# Side-chain swaps in a minibinder against bacterial S23 ribosomal protein

The surface of bacterial S23 ribosomal protein covered by this 63-residue minibinder ran from the target's N-terminal loop across several helices, where aromatic and aliphatic side chains lay among polar and charged ones. All structures and binding effects were computed rather than measured, and may be mistaken.

Target sequence: MANIEKFEDIKSWQLARELCKLIHFFTQKDLFSKDYRLVGQVKGSSGSIMDNIAEGFERNGRREFIQFLSIAKGSSGELRSQLYRSYDNKYITNEEFDQAIQLCEEVSKLISGFMVYLNQTEIKGVKYK

Starting binder sequence: DDDDEKEAAKEALIEFFGITEEEFEEIVAAGDEDKVLELLKKKFNENVAEALYEILKEFGFIK

Backbone model:
Amino acid sequence: MANIEKFEDIKSWQLARELCKLIHFFTQKDLFSKDYRLVGQVKGSSGSIMDNIAEGFERNGRREFIQFLSIAKGSSGELRSQLYRSYDNKYITNEEFDQAIQLCEEVSKLISGFMVYLNQTEIKGVKYK
Amino acid sequence: DDDDEKEAAKEALIEFFGITEEEFEEIVAAGDEDKVLELLKKKFNENVAEALYEILKEFGFIK
Repeated sequence: MANIEKFEDIKSWQLARELCKLIHFFTQKDLFSKDYRLVGQVKGSSGSIMDNIAEGFERNGRREFIQFLSIAKGSSGELRSQLYRSYDNKYITNEEFDQAIQLCEEVSKLISGFMVYLNQTEIKGVKYK
Repeated sequence: DDDDEKEAAKEALIEFFGITEEEFEEIVAAGDEDKVLELLKKKFNENVAEALYEILKEFGFIK
């Protein structure tokens, strides 16, 4: 049995890392690389997903984990919007766009699914303090 | 339905971390609170194990 001792062991983090690698590949493309602002935005958003999963894992307590995963989820939405901009500017192909959207949504679903259950006690009022 | 919520909670946890259903079942089948928490601390770091323990107890996987 593999232990989850470090954030590197977490599947959701590993998928976010693969997403970051894909985004990096896109930003190296000739036309995309010249749009310095959008390059910065997609690298920032994708890195934020990866880094906030890691930070949530490192923090003490359930509420801190929720807080950083919420940031990661928001960043996945930002990246998804930026992928549409990248596609509309013809910086990536339809196939590259579909690949990136699918991976981005997969990471977002893993984050969202876990956040729902981390939040259950706050929603149901089990802890009042 | 509570059983559906419990199953969905299990699936979300195992998918987020990338553990197996078998690993999850072995942890929650340990029989008592102290043993379950000990297995969680061995599987995860101490802080994550504490958070997961609270959730598992609230969903009724441990008594």

Each variant was made from, and compared with, the working design, meaning the best one up to that point.

## The helical face and its rim

A8M/F17S, in binder helix 1, was strongly disfavored by the calculation. Binder A8 had made no steady contact, whereas F17 had nestled among target I4, I10, F57, F65 and F114 and formed a backbone hydrogen bond with target K11. The variant could not be placed reliably. Putting a small, polar serine in that hydrophobic site was the likelier cause, although the swaps were not separated here.

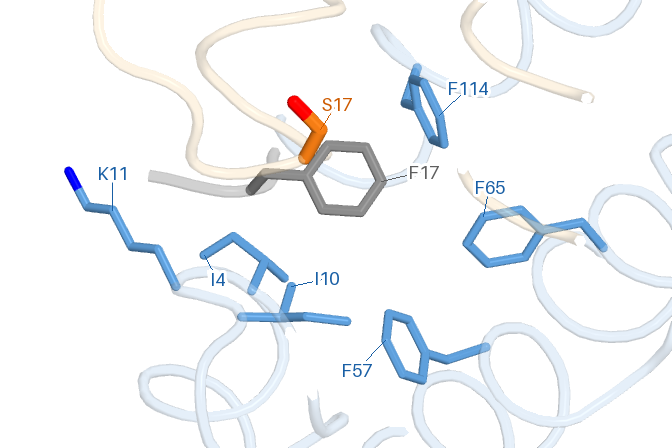
F17S is overlaid on the earlier pose, with the old side chain gray, the new one orange, and target I4, I10, K11, F57, F65 and F114 blue. The close-ups each come from a single predicted structure, whose polar contacts are dashed; some don't hold up in repeat predictions, and the text doesn't count them.

A8M/E58D left predicted binding about the same and was not kept. Binder M8 only grazed target Y117. In helix 4, binder E58 had formed a salt bridge with target R62 and rested against T121; the shorter aspartate kept that bridge and added one to target K124. The apparent tolerance of M8 pointed further to F17S as the cause of the preceding loss.

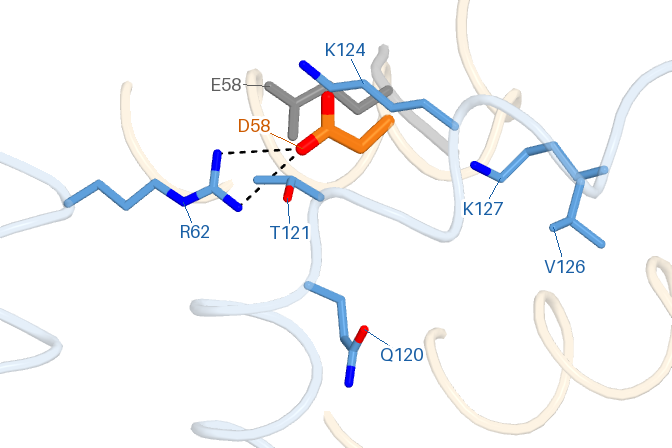
E58D is shown with target R62, T121, K124 and their neighbors.

E58D alone was also computed to be neutral, so E58 stayed. The aspartate still paired with target R62 and touched T121, while binder I55 lost contact with R62. Either acid seemed able to reach this flexible arginine.

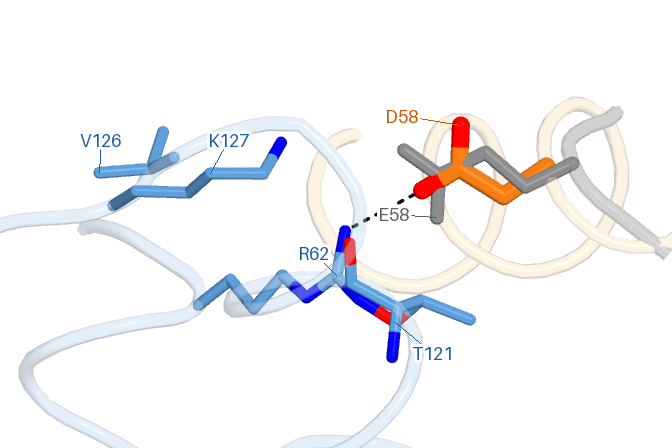
E58D appears beside target R62, T121, V126 and K127.

E15K made no appreciable difference in the model and was set aside. Glutamate and lysine alike only brushed target K11 and L110 from helix 1, which probably explained why reversing the charge mattered so little.

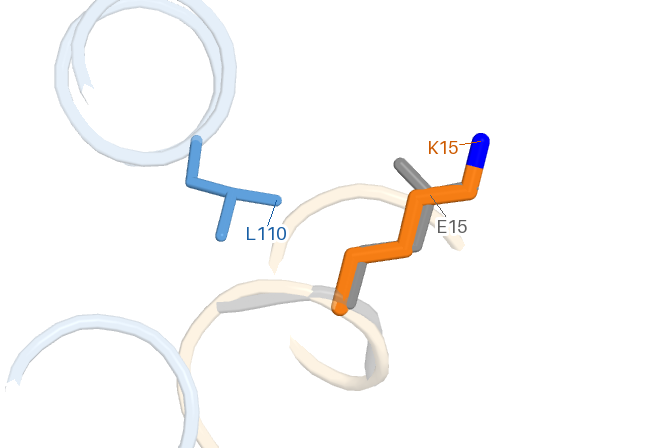
E15K is shown next to target L110.

With E15W/F59L the binder was less likely to bind, by the model, and neither swap was retained. Binder E15 had been marginal to the interface, while F59 in helix 4 had lain against target Y117 and Q120. No dependable pose emerged, so the effect of the bulky tryptophan could not be told from that of the smaller leucine.

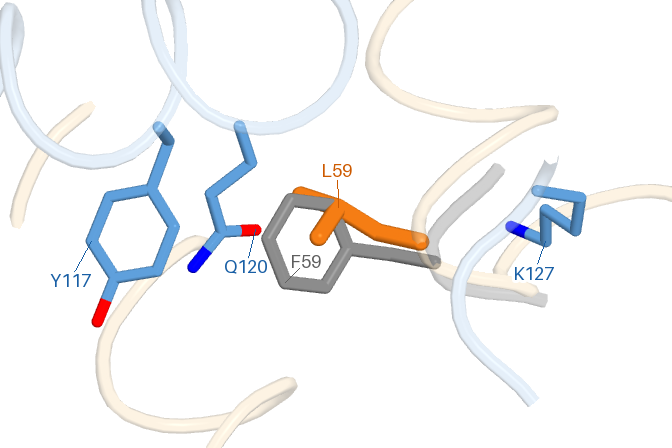
F59L is drawn with target Y117, Q120 and K127.

A9V gave a predicted gain and entered the working design. Both side chains met target Y117 from helix 1, but valine offered the ring more nonpolar surface. Binder L13, E15 and T20 picked up contacts with target F114, L110 and M1, respectively. Meanwhile, binder F17 lost touch with target I4 and F57, and binder I55 with target R62. The benefit may therefore have involved a resettling of the binder as well as fuller local packing.

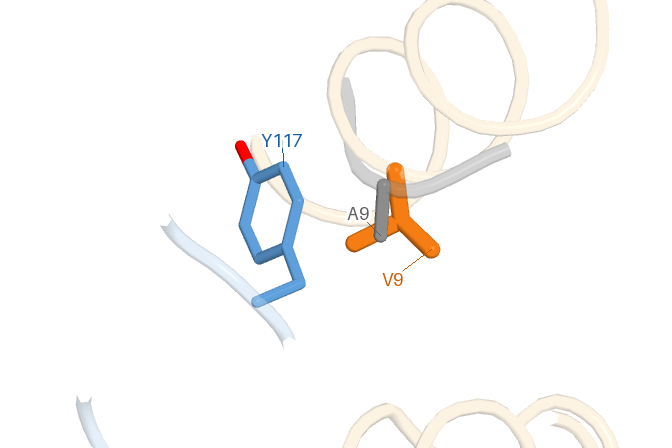
A9V is shown against target Y117.

F16M/L52I was computed to be highly unfavorable. Binder F16 had sat among target I10, S12, F65, L69, I111 and F114, with its backbone hydrogen-bonded to S12, and binder L52 had touched F114 from helix 4. The variant had no reliable pose. Both replacements were still hydrophobic, which suggested that shape mattered here, though neither could be blamed alone.

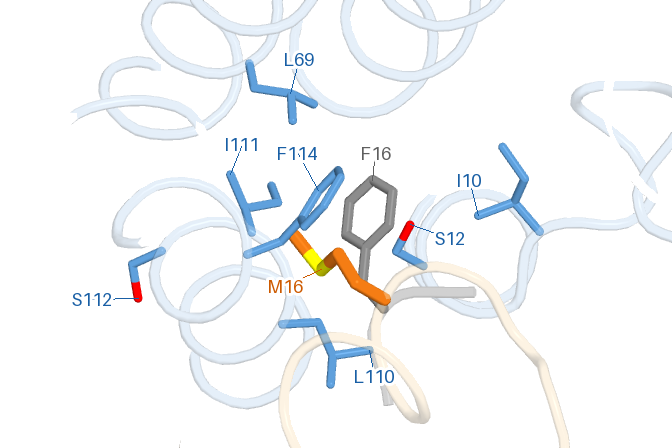
F16M is overlaid on the earlier pose among target residues including I10, S12, L69, I111 and F114.

## The target's N-terminal segment and the adjoining pocket

K43H/F44I brought a predicted loss. Binder K43, in helix 3, had hydrogen-bonded to the backbone of target A2 and leaned on N3. Histidine touched target M1 instead, while keeping the backbone hydrogen bond to target I4. In the following binder loop, isoleucine contacted I4 as F44 had. Among other shifts, binder I19 and E23 reached target A2, but binder K42 lost its backbone hydrogen bond to target N3 and binder F17 left target F65. Either swap could have been responsible.

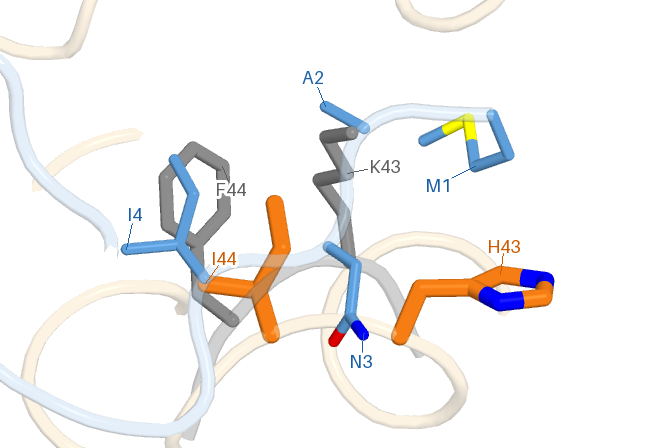
K43H/F44I is shown with target M1, A2, N3 and I4.

F44N made the binder far less likely to bind, by the model. The phenylalanine had rested on target I4, and with asparagine the complex could not be modelled with confidence. A small polar amide was presumably a poor substitute for a large ring beside that aliphatic side chain.

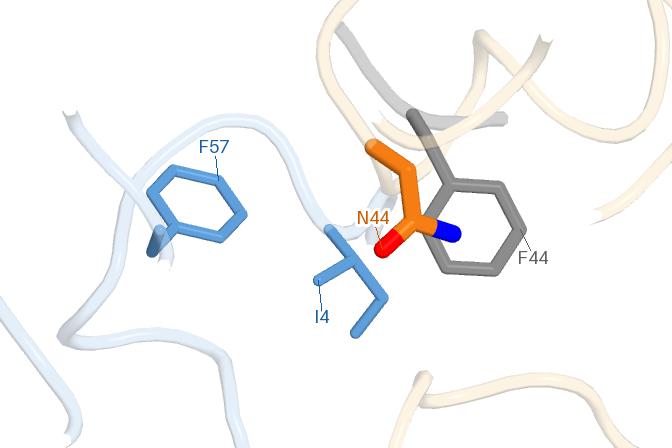
F44N is overlaid on the earlier pose near target I4 and F57.

E23D/K43I was favored by the calculation, and both swaps joined A9V in the working design. In helix 2, binder E23 had touched target M1, whereas aspartate lay against target A2 and hydrogen-bonded to its backbone. Binder I43 contacted target M1 and A2 and made backbone hydrogen bonds with target E5 as well as I4. Binder I19 also reached A2, and binder E26 and L39 reached M1, although binder T20 and K42 lost their links to this segment. Aspartate plausibly took over the lysine's polar role while isoleucine added nonpolar packing, but their separate contributions were not tested.

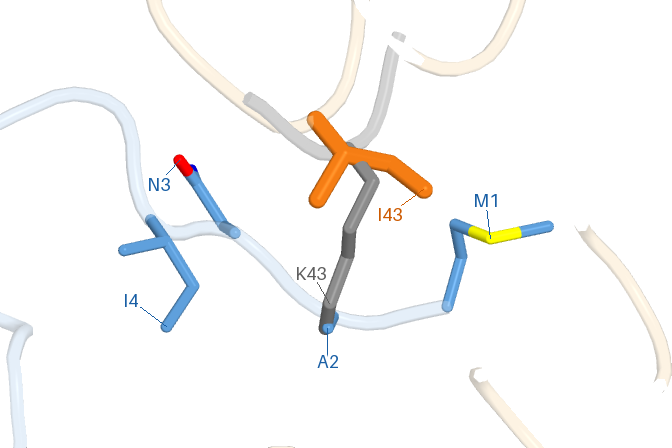
K43I appears alongside target M1, A2, N3 and I4.

F44V produced a large predicted loss. Valine touched target F57 rather than I4. Although binder I43 now leaned on I4, it lost its backbone hydrogen bond to target E5, and binder F17 and N45 parted from target F65 and F57, respectively. Together with the asparagine and isoleucine variants, this suggested that position 44 needed the size or shape of the ring, beyond mere hydrophobicity.

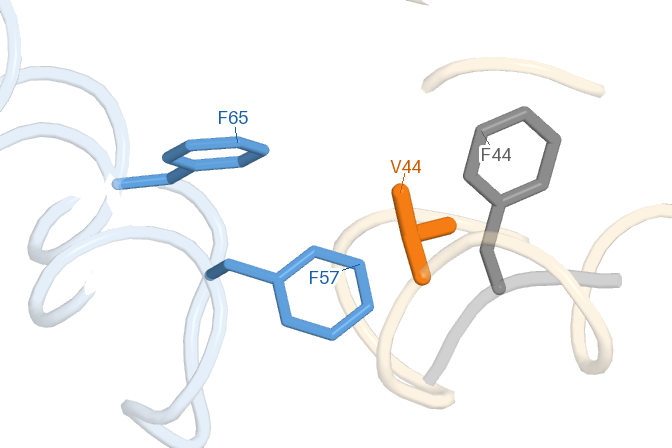
F44V is shown near target F57 and F65, with the old binder overlaid on the new pose.

The calculation strongly disfavored F16I. Binder F16 had occupied the pocket lined by target L69, I111 and F114, and no trustworthy placement was found with isoleucine. This single swap showed the sensitivity of the position. A shorter, branched chain probably could not fill a space suited to a flat ring, a reading also consistent with the earlier methionine variant.

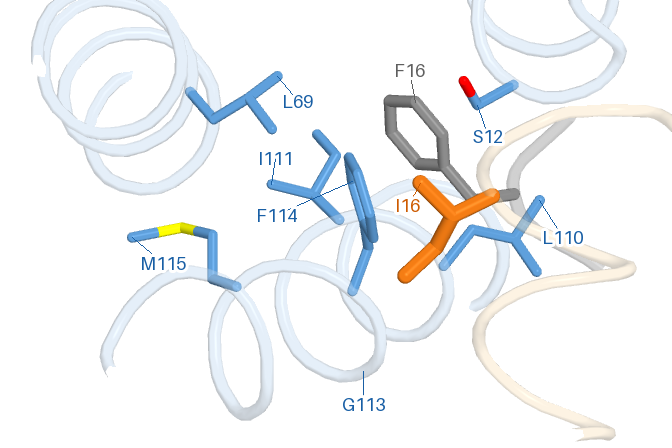
F16I is overlaid on the earlier pose among target residues including S12, L69, I111 and F114.

## The surface around target F57, R62 and Y117

N45P/F59N was computed to be favorable and was carried forward. Binder N45, in the loop before helix 4, had touched target F57 and hydrogen-bonded to its backbone. Proline kept the packing and added target E5, while binder N47 took up a hydrogen bond to the F57 backbone. Binder N59 hydrogen-bonded to target Q120, replacing the ring's packing against Y117 and Q120. Elsewhere, binder I43 gained packing with target I4 but lost its backbone bond to target E5. Proline may have stiffened the loop, and asparagine may have suited the polar rim, but neither could be credited separately.

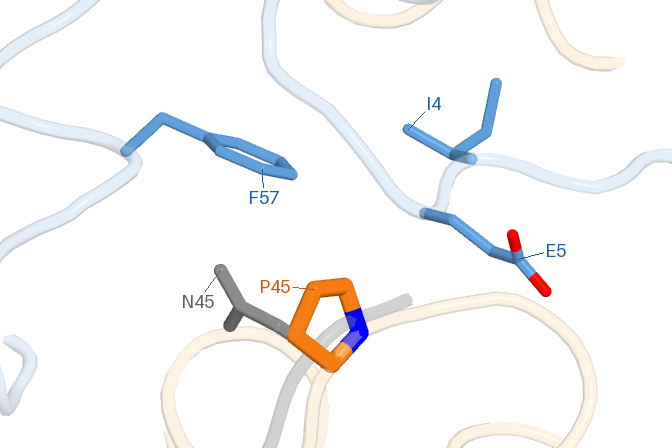
N45P is drawn with target I4, E5 and F57.

A51M was computed to be unfavorable. Alanine in helix 4 had touched only target R62, while methionine also reached F65 and L118. Binder N47, however, lost its hydrogen bond to the backbone of target F57 and settled against target N60. The longer side chain may have nudged the helix out of place despite its added contacts.

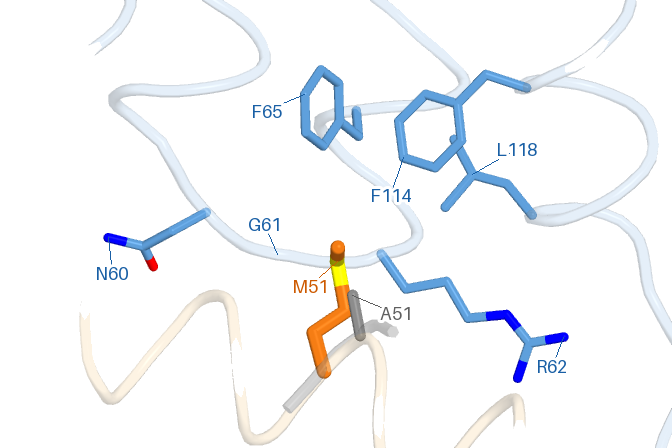
A51M is shown among target residues including R62, F65 and L118.

I55V led to a large predicted loss. Binder I55 had lain against target Y117 and L118, and valine kept both while also touching R62. Around target Y117, binder A12 lost contact, L13 gained it and L52 formed a backbone hydrogen bond. Removing a methyl group may have loosened the fit, but the contacts did not explain the size of the effect.

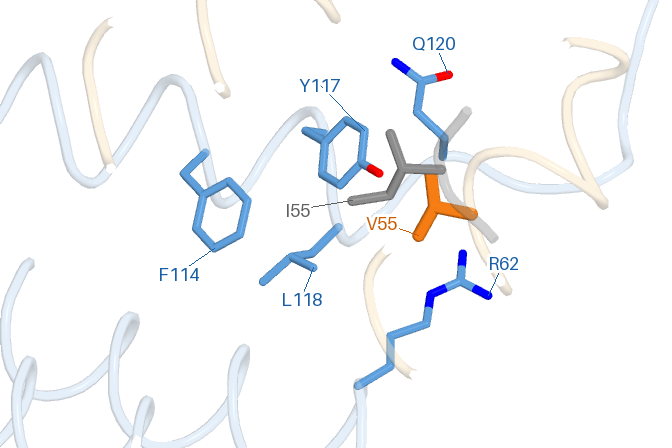
I55V appears with target R62, F114, Y117, L118 and Q120.

A8G/I55V was likewise far less likely to bind, by the model. Binder G8, like the alanine before it, only skimmed target Y117. Binder V55 met target R62 and L118 but no longer Y117, and binder N59 lost its hydrogen bond to target Q120. Glycine tends to destabilize helices, but I55V had already caused a large predicted loss without it.

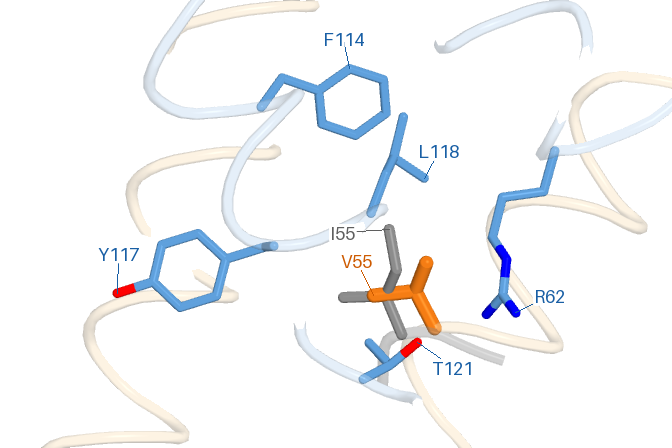
I55V is shown with target R62, F114, Y117, L118 and T121.

## The interface as a whole

The best design carried A9V/E23D/K43I/N45P/F59N. By the model, it was far more likely to bind than the starting design, and its interface was predicted with confidence.

Final binder sequence: DDDDEKEAVKEALIEFFGITEEDFEEIVAAGDEDKVLELLKKIFPENVAEALYEILKENGFIK

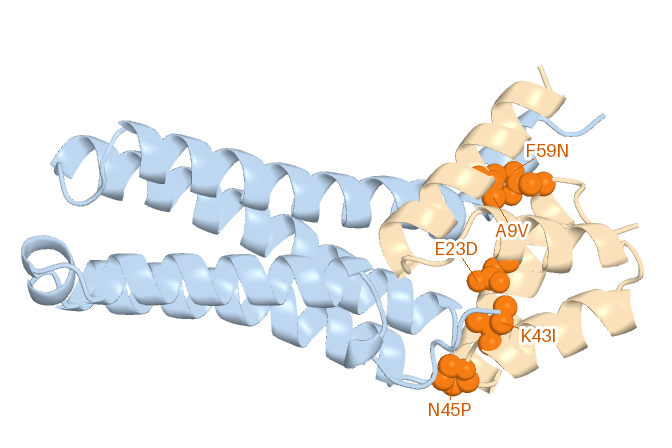
The final complex is shown with the target pale blue, the binder pale orange and the side chains that differ from the start as orange spheres.

The predictions favored a binder anchored by phenylalanines: F16 and F17 in the hydrophobic site around target I10, F65 and F114, and F44 against target I4. The evidence for F17 came from a paired swap, while that for F16 and F44 included single swaps. Branched aliphatic side chains suited the target helix bearing Y117 and L118, with valine preferred to alanine at binder position 9 and isoleucine strongly preferred to valine at 55.

At the edges, the calculation favored binder D23 together with I43, supplying hydrogen bonds and nonpolar packing to the target's N-terminus. It also favored binder P45 against target F57 together with binder N59 at target Q120. Either acid served at binder position 58 opposite target R62, and position 15 tolerated a charge reversal. The changes to avoid, on these predictions, were smaller or non-aromatic replacements of the anchoring phenylalanines, a shorter side chain at binder position 55, and a bulky one such as methionine at 51.